Client: The site on my target, a DUF2218 domain-containing protein, has a phenylalanine sitting among arginines and histidines. I am starting from an 83-residue minibinder.

Target sequence: MPRSEARVATDRPHRYAKQLASHLGRRSETSWDEETGEGRLLFQNGTGSLTAVDGALLLSVESEAEHLDLLEDVVGRHLVRFGTKDELVVEWRRDTGEPGTSQRKAEDAE

Starting binder: SEEELLAGLTPEEREALREPIEELKRAIRNGELSDEVYDRQLARANDRVDGLPKERAEIVADAGLNVFQMLYREAVEARRRAQ

Predicted starting complex, target first:
């Protein structure tokens, strides 16, 4: 199964992982384990994982290749919203050899 | 209840969450709740709680998230009953 991964540098990996899991749980089956710092995301088109480690939030998604950019976008687009500008930058690396997508917070547009 | 979820917070800590919670409630009342609105107000709460001591900021951010989750579930349930 094709896979994409990202390492997001942050001083608050547990906060953002929990917020992301909460947000995505409104649309999909999710789990978050505060004791282990690990979460699982079950999407219609694939799966994902969240791992909070010291200094970073580790992300992964797995799907058919045609769905990788969708899952990368869903996970990354929502995550970057929780931080300030440029705080959370997601750059995906795929095991398929193709370039992954990237997400960062857009300019404030109220 | 919101009061129960915020019970361990000081008045200053609750003030950090006040506007984000009020804006979320306003969006719900006006039928304007969306992912973008939810995320914006949660990000706003994060910004405000980061003005607190680091250890308190995480506790307060977690309390705010619990309130957001409660309000979201109540809004979804209310919409289901109105169908």
């Amino acid at each position: 199964m094709p896979r994409s991964e990202a390492r997001v540098a942050t001083d608050r990996p547990h906060r953002y992982a929990k917020q992301l899991a909460s947000h995505l749980g409104r649309r999909s089956e999710t789990s978050w384990d505060e004791e282990t710092g690990e979460g699982r995301l079950l999407f219609q088109n694939g799966t994902g994982s969240l791992t909070a480690v010291d200094g970073a939030l580790l992300l992964s998604v797995e799907s058919e290749a045609e769905h990788l950019d969708l899952l990368e976008d869903v996970v990354g687009r929502h995550l970057v919203r929780f931080g300030t500008k440029d705080e959370l930058v997601v750059e995906w690396r795929r095991d398929t050899g193709e370039p992954g997508t990237s997400q960062r917070k857009a300019e404030d547009a109220e | 209840s919101e009061e129960e979820l915020l019970a361990g917070l000081t008045p200053e800590e609750r003030e950090a969450l006040r506007e984000p919670i009020e804006e979320l409630k306003r969006a719900i009342r006006n039928g304007e709740l969306s992912d973008e609105v939810y995320d914006r107000q949660l990000a706003r709460a994060n910004d405000r709680v980061d003005g607190l001591p680091k250890e308190r900021a995480e506790i307060v951010a977690d309390a705010g998230l619990n309130v957001f989750q409660m309000l979201y579930r109540e809004a979804v349930e209310a919409r289901r009953r109105a169908q």

Consultant: That is the target's Phe82. The binder's third helix lies against it, and its fourth helix runs along the target's Arg15, Lys18 and Ser22. Every structure and binding effect we discuss is inferred by computation, not observed.

Client: What happens with A43W and A57Q together?

Consultant: Binder Ala43, in helix 3, rests on the target's Phe82, and Ala57, in helix 4, grazes target Arg15. The variant ranks worse than the start. The tryptophan leaves Phe82 to pack and hydrogen-bond with target Thr84, while the glutamine hydrogen-bonds to target Arg12. Losing the Phe82 contact may outweigh those gains, but neither swap is isolated.

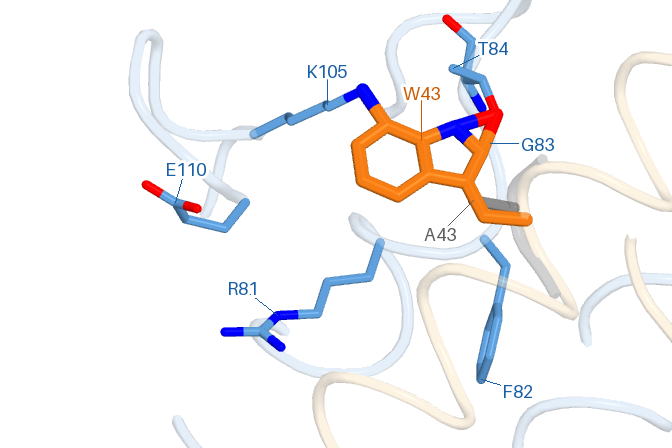
A43W near Phe82 and Thr84, with the old side chain gray, the new one orange and target residues blue. Throughout, dashed lines are the polar contacts of just the one model drawn; a bond that most other predictions lack is treated as absent in the text.

Client: What about E58W?

Consultant: Binder Glu58, in helix 4, lies against the target's Arg15 and forms a salt bridge with it. Predicted affinity is far lower than for the start. The model cannot place this binder reliably, plausibly because tryptophan adds bulk and removes the charge that matched the arginine.

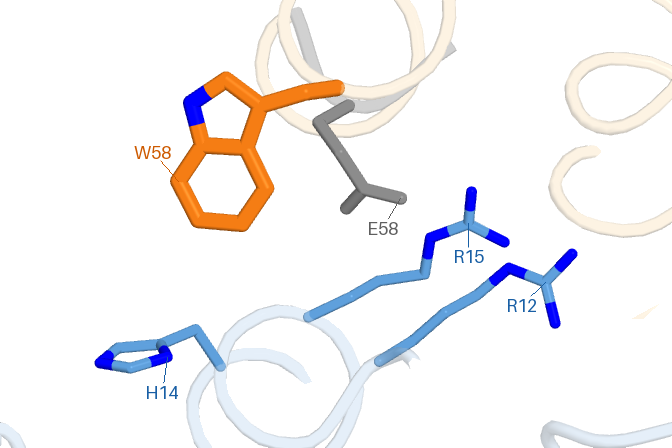
E58W laid onto the earlier design's pose, beside target Arg12, His14 and Arg15.

Client: And E58I?

Consultant: This replaces the same partner of target Arg15, and it scores far below the start. Again no dependable pose emerges. Isoleucine is much smaller than tryptophan, so bulk alone is an unlikely explanation.

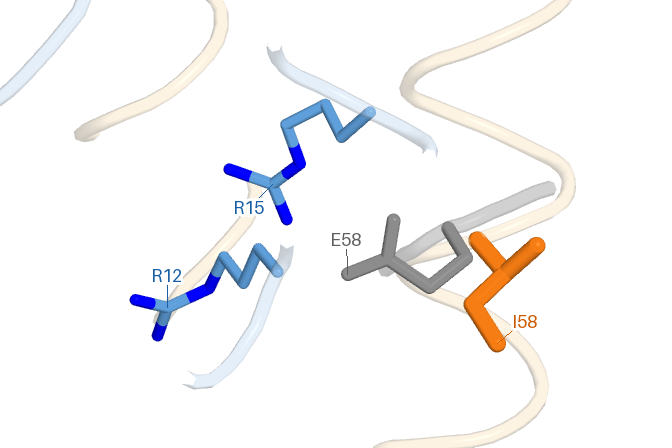
E58I laid onto the earlier design's pose, beside target Arg12 and Arg15.

Client: How does A43E with D50E fare?

Consultant: In binder helix 3, Ala43 touches target Phe82, and Asp50 forms salt bridges with target Arg12 and Arg15. The pair ranks far worse, and its placement is uncertain. A charge beside the aromatic ring could be costly, as could a longer acid at the arginines; this variant cannot separate them.

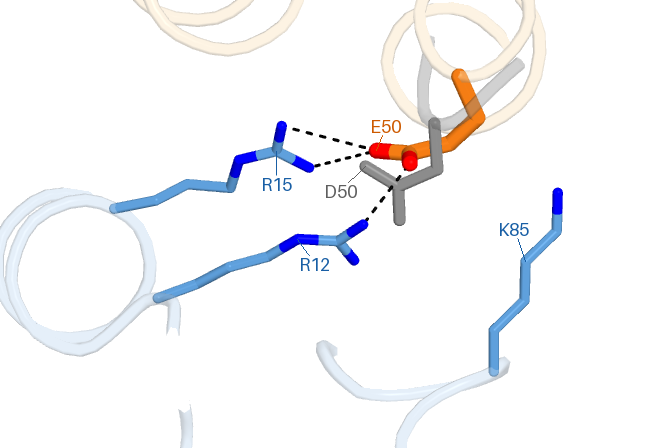
D50E with target Arg12, Arg15 and Lys85.

Client: What does E58L do?

Consultant: It exchanges the glutamate paired with target Arg15 for a nonpolar residue of similar size. By the model, the variant is far less likely to bind, and it has no trustworthy pose. Tryptophan, isoleucine and leucine together suggest that hydrophobic contact cannot replace this salt bridge.

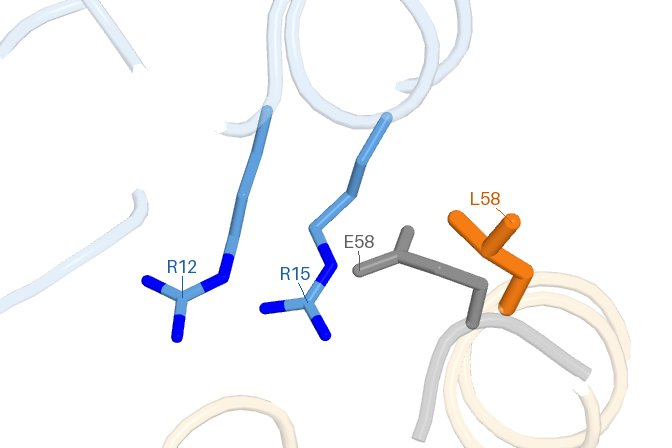
E58L with target Arg12 and Arg15.

Client: Suppose D35Y is combined with E58D?

Consultant: Binder Asp35, in helix 3, touches target His23 and pairs with target Arg26 and Arg27, while Glu58 pairs with target Arg15. The variant scores far below the start. The tyrosine keeps the His23 contact without the salt bridges, and the shorter acid at 58 still reaches Arg15. Lost charge pairing at 35 is a likely cost, though shortening 58 may contribute.

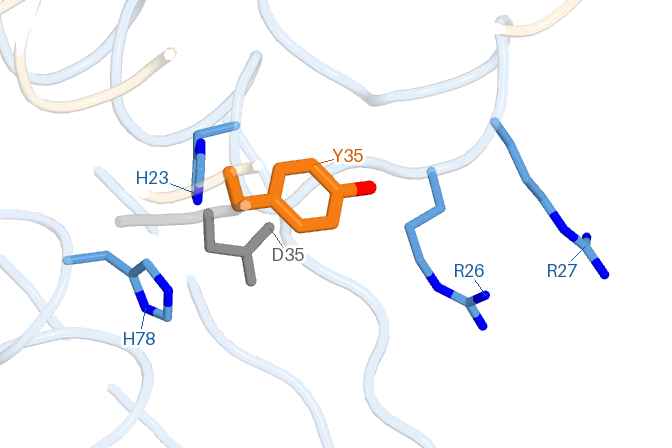
D35Y with target His23, Arg26, Arg27 and His78.

Client: What about D47S?

Consultant: Binder Asp47, in helix 3, only brushes the target's Thr84. This variant ranks better, so D47S is carried forward in the new running best. The serine makes no lasting contact with the target, and the contacts do not explain the gain.

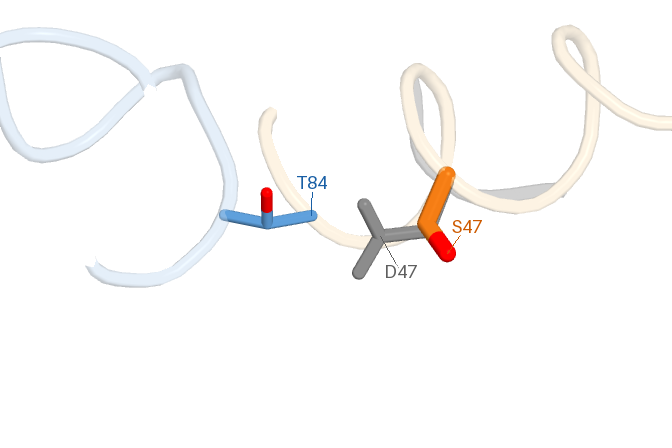
D47S beside target Thr84.

Client: And D39E with L65F on top of that?

Consultant: Binder Asp39, in helix 3, hydrogen-bonds to target His23 and forms a salt bridge with target Arg81. Leu65, in helix 4, lies across the target's Lys18, Gln19 and Ser22. Predicted affinity is higher, and both swaps join the running best.

The glutamate keeps those partners, packs against His23 and adds a hydrogen bond to target His78. The phenylalanine covers the same residues as the leucine. Elsewhere, binder Asp35 loses contact with His23, and binder Gln69 loses its hydrogen bond to Ser22. Longer reach at 39, a broader surface at 65, or both could explain the gain.

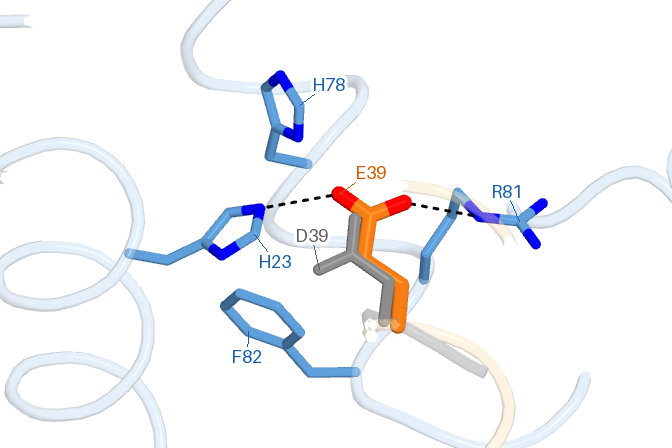
D39E with target His23, His78, Arg81 and Phe82.

Client: How do L42F and A61L compare?

Consultant: Binder Leu42, in helix 3, sits against target Gln19 and Phe82, and Ala61, in helix 4, against target Arg15. The variant ranks far worse than the running best. Both larger residues keep their partners, but binder Phe65 comes off target Lys18, while binder Glu39 and Gln69 gain contacts. Extra bulk may shift the fit, though either swap could be responsible.

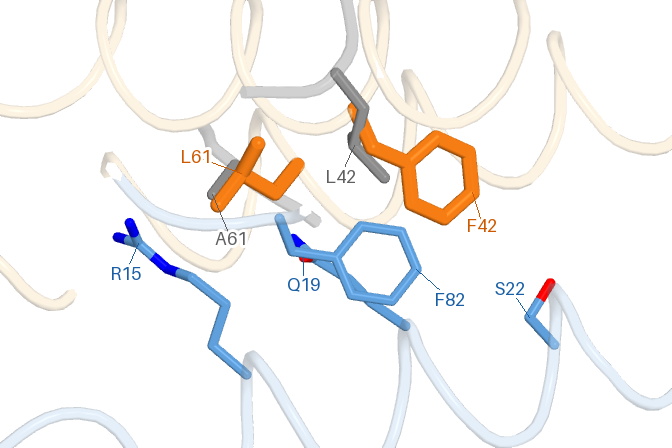
L42F and A61L with target Arg15, Gln19, Ser22 and Phe82.

Client: What happens with E39H?

Consultant: Binder Glu39 hydrogen-bonds to the target's His23 and His78 and pairs with its Arg81. Predicted affinity is far lower with histidine. It hydrogen-bonds to His23 and Arg81 and touches target Phe82, but the salt bridge and His78 bond disappear, as does the bond from binder Tyr72 to target Arg26. An acid probably suits this spot beside an arginine better.

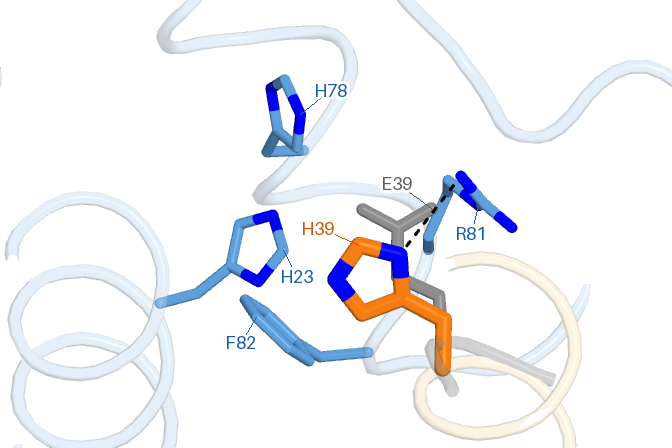
E39H with target His23, His78, Arg81 and Phe82.

Client: And N46L?

Consultant: Binder Asn46, in helix 3, hydrogen-bonds to the target's Gln19 and to the backbone of its Phe82. The model finds this variant far less likely to bind and settles on no reliable pose. Leucine is similar in size but its side chain cannot hydrogen-bond, so it may leave those polar groups covered and unpartnered.

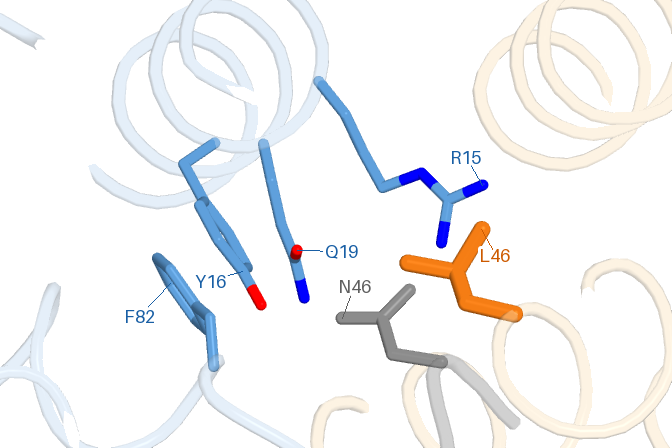
N46L with target Arg15, Tyr16, Gln19 and Phe82.

Client: What does D50E do alone?

Consultant: Binder Asp50 bridges the target's Arg12 and Arg15, with the like-charged target Glu87 nearby. The swap scores far below the running best. Glutamate keeps the salt bridges, though binder Tyr38 loses contact with target His23. The longer side chain may displace helix 3, which would also fit the earlier result with A43E and D50E.

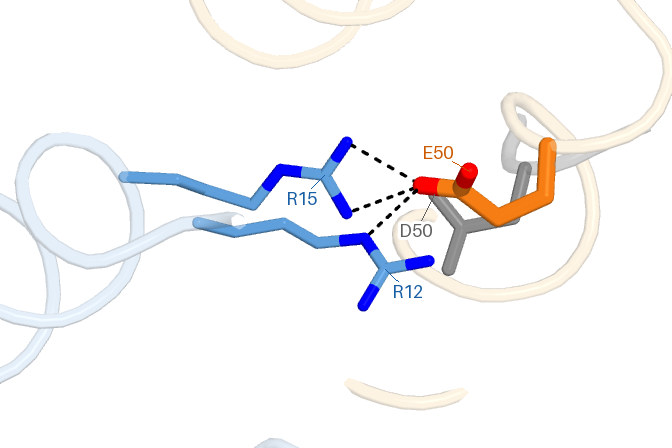
D50E with target Arg12 and Arg15.

Client: How about Y38F?

Consultant: Binder Tyr38, in helix 3, lies against target His23 in the running best. The variant ranks better, and Y38F is kept. Phenylalanine preserves that contact, and farther away binder Glu58 gains packing against target Arg12. The ring seems sufficient, and dropping the hydroxyl may spare the cost of stripping water from it.

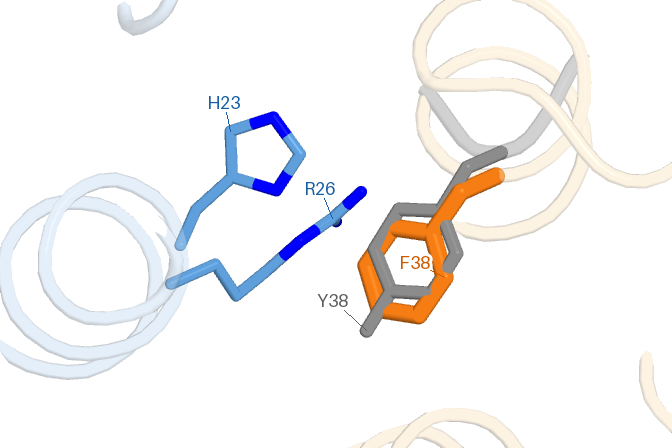
Y38F with target His23 and Arg26.

Client: What comes of A43Q?

Consultant: Binder Ala43 still rests on target Phe82. The variant ranks about the same, so alanine stays. Glutamine keeps Phe82 and extends to target Gly83 and Thr84, while binder Glu58 loses its hold on target Arg12. Those changes may offset each other.

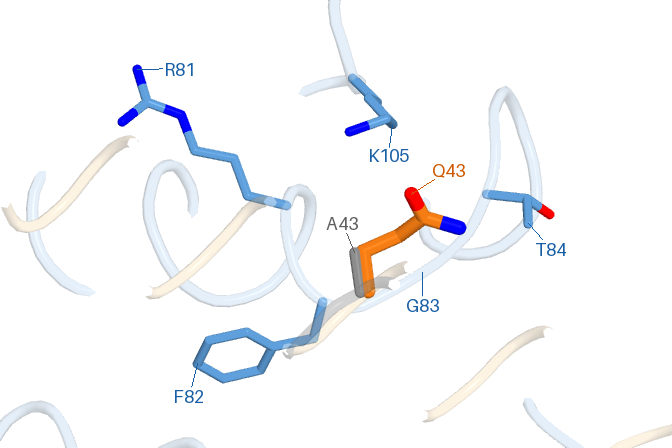
A43Q with target Phe82, Gly83 and Thr84.

Client: And D62N?

Consultant: Binder Asp62, in helix 4, forms a salt bridge with target Lys18 but sits near the negative target Glu34. Predicted affinity is essentially unchanged, and the swap is not kept. Asparagine hydrogen-bonds to Lys18, and binder Glu58 loses its salt bridge to target Arg12. Relief from repulsion may balance the weaker charge pairing.

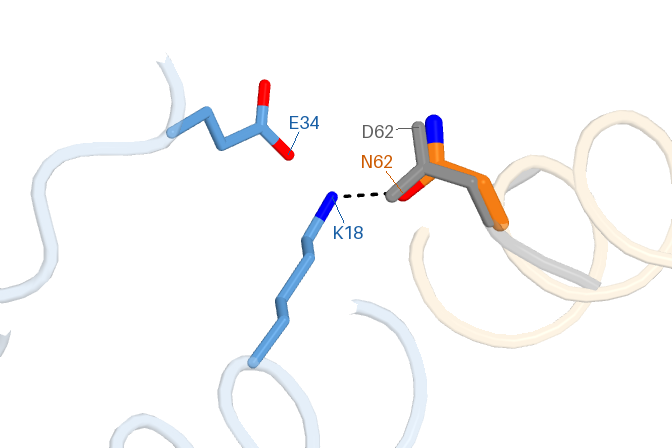
D62N with target Lys18 and Glu34.

Client: What about E36D?

Consultant: Binder Glu36, in helix 3, has only a glancing contact with target Arg81. The variant scores about level with the running best, which stays as it is. Aspartate forms a salt bridge with Arg81, but binder Arg40 now lies near that same positive charge, perhaps cancelling the benefit.

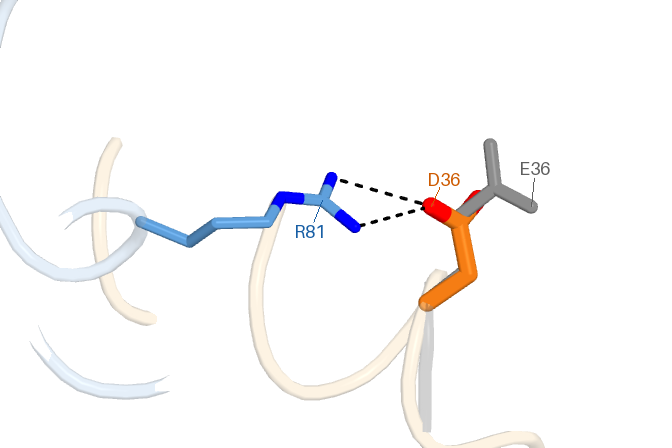
E36D beside target Arg81.

Client: How does L42F fare with Y72F?

Consultant: Binder Leu42 contacts target Gln19 and Phe82, while Tyr72, in helix 4, lies against target Arg26 and hydrogen-bonds to it. This variant ranks far worse. Both phenylalanines keep the packing, but the Arg26 hydrogen bond goes and binder Glu58 loses target Arg12, even as binder Glu39 and Phe65 pick up Phe82. Both variants containing L42F fall sharply, which suggests crowding there, but neither isolates it.

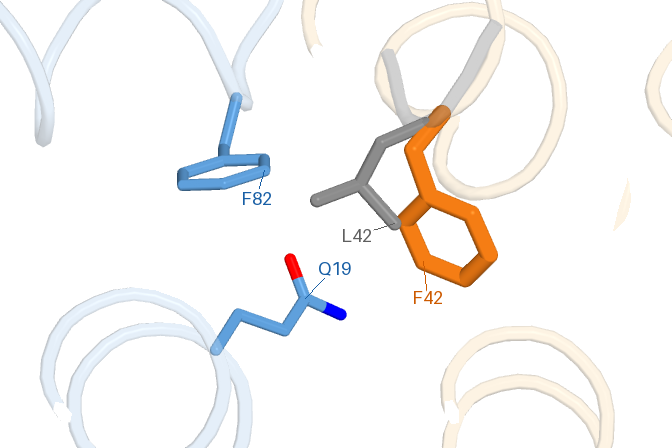
L42F with target Gln19 and Phe82.

Client: Which design is best overall?

Consultant: The one carrying Y38F, D39E, D47S and L65F. It ranks far better than the start, and its interface is confidently predicted.

Final binder: SEEELLAGLTPEEREALREPIEELKRAIRNGELSDEVFERQLARANSRVDGLPKERAEIVADAGFNVFQMLYREAVEARRRAQ

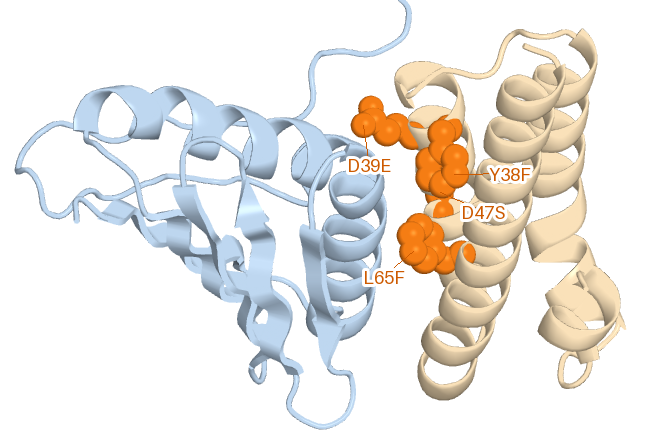
The whole final complex, with the target pale blue, the binder pale orange and side chains that differ from the start as orange spheres.

Client: So what does this target want from a binder?

Consultant: The predictions favor acids of suitable length facing its arginines. That means binder Asp50 and Glu58 at target Arg12 and Arg15, binder Glu39 at target Arg81 and the histidines, and probably binder Asp35 at target Arg26. They also favor binder Asn46, hydrogen-bonding to the target's Gln19 and Phe82 backbone.

For packing, the favored binder puts Phe38 on target His23, Leu42 and Ala43 on target Phe82, Phe65 across target Lys18, Gln19 and Ser22, and Tyr72 on target Arg26. Serine is preferred over aspartate at binder position 47, and positions 36, 43 and 62 each tolerate a modest polar swap.

The predictions argue against hydrophobic residues at binder position 58, leucine at 46, histidine at 39 and a longer acid at 50. Less certainly, they disfavor extra bulk at 42 and 61, and tryptophan at 43.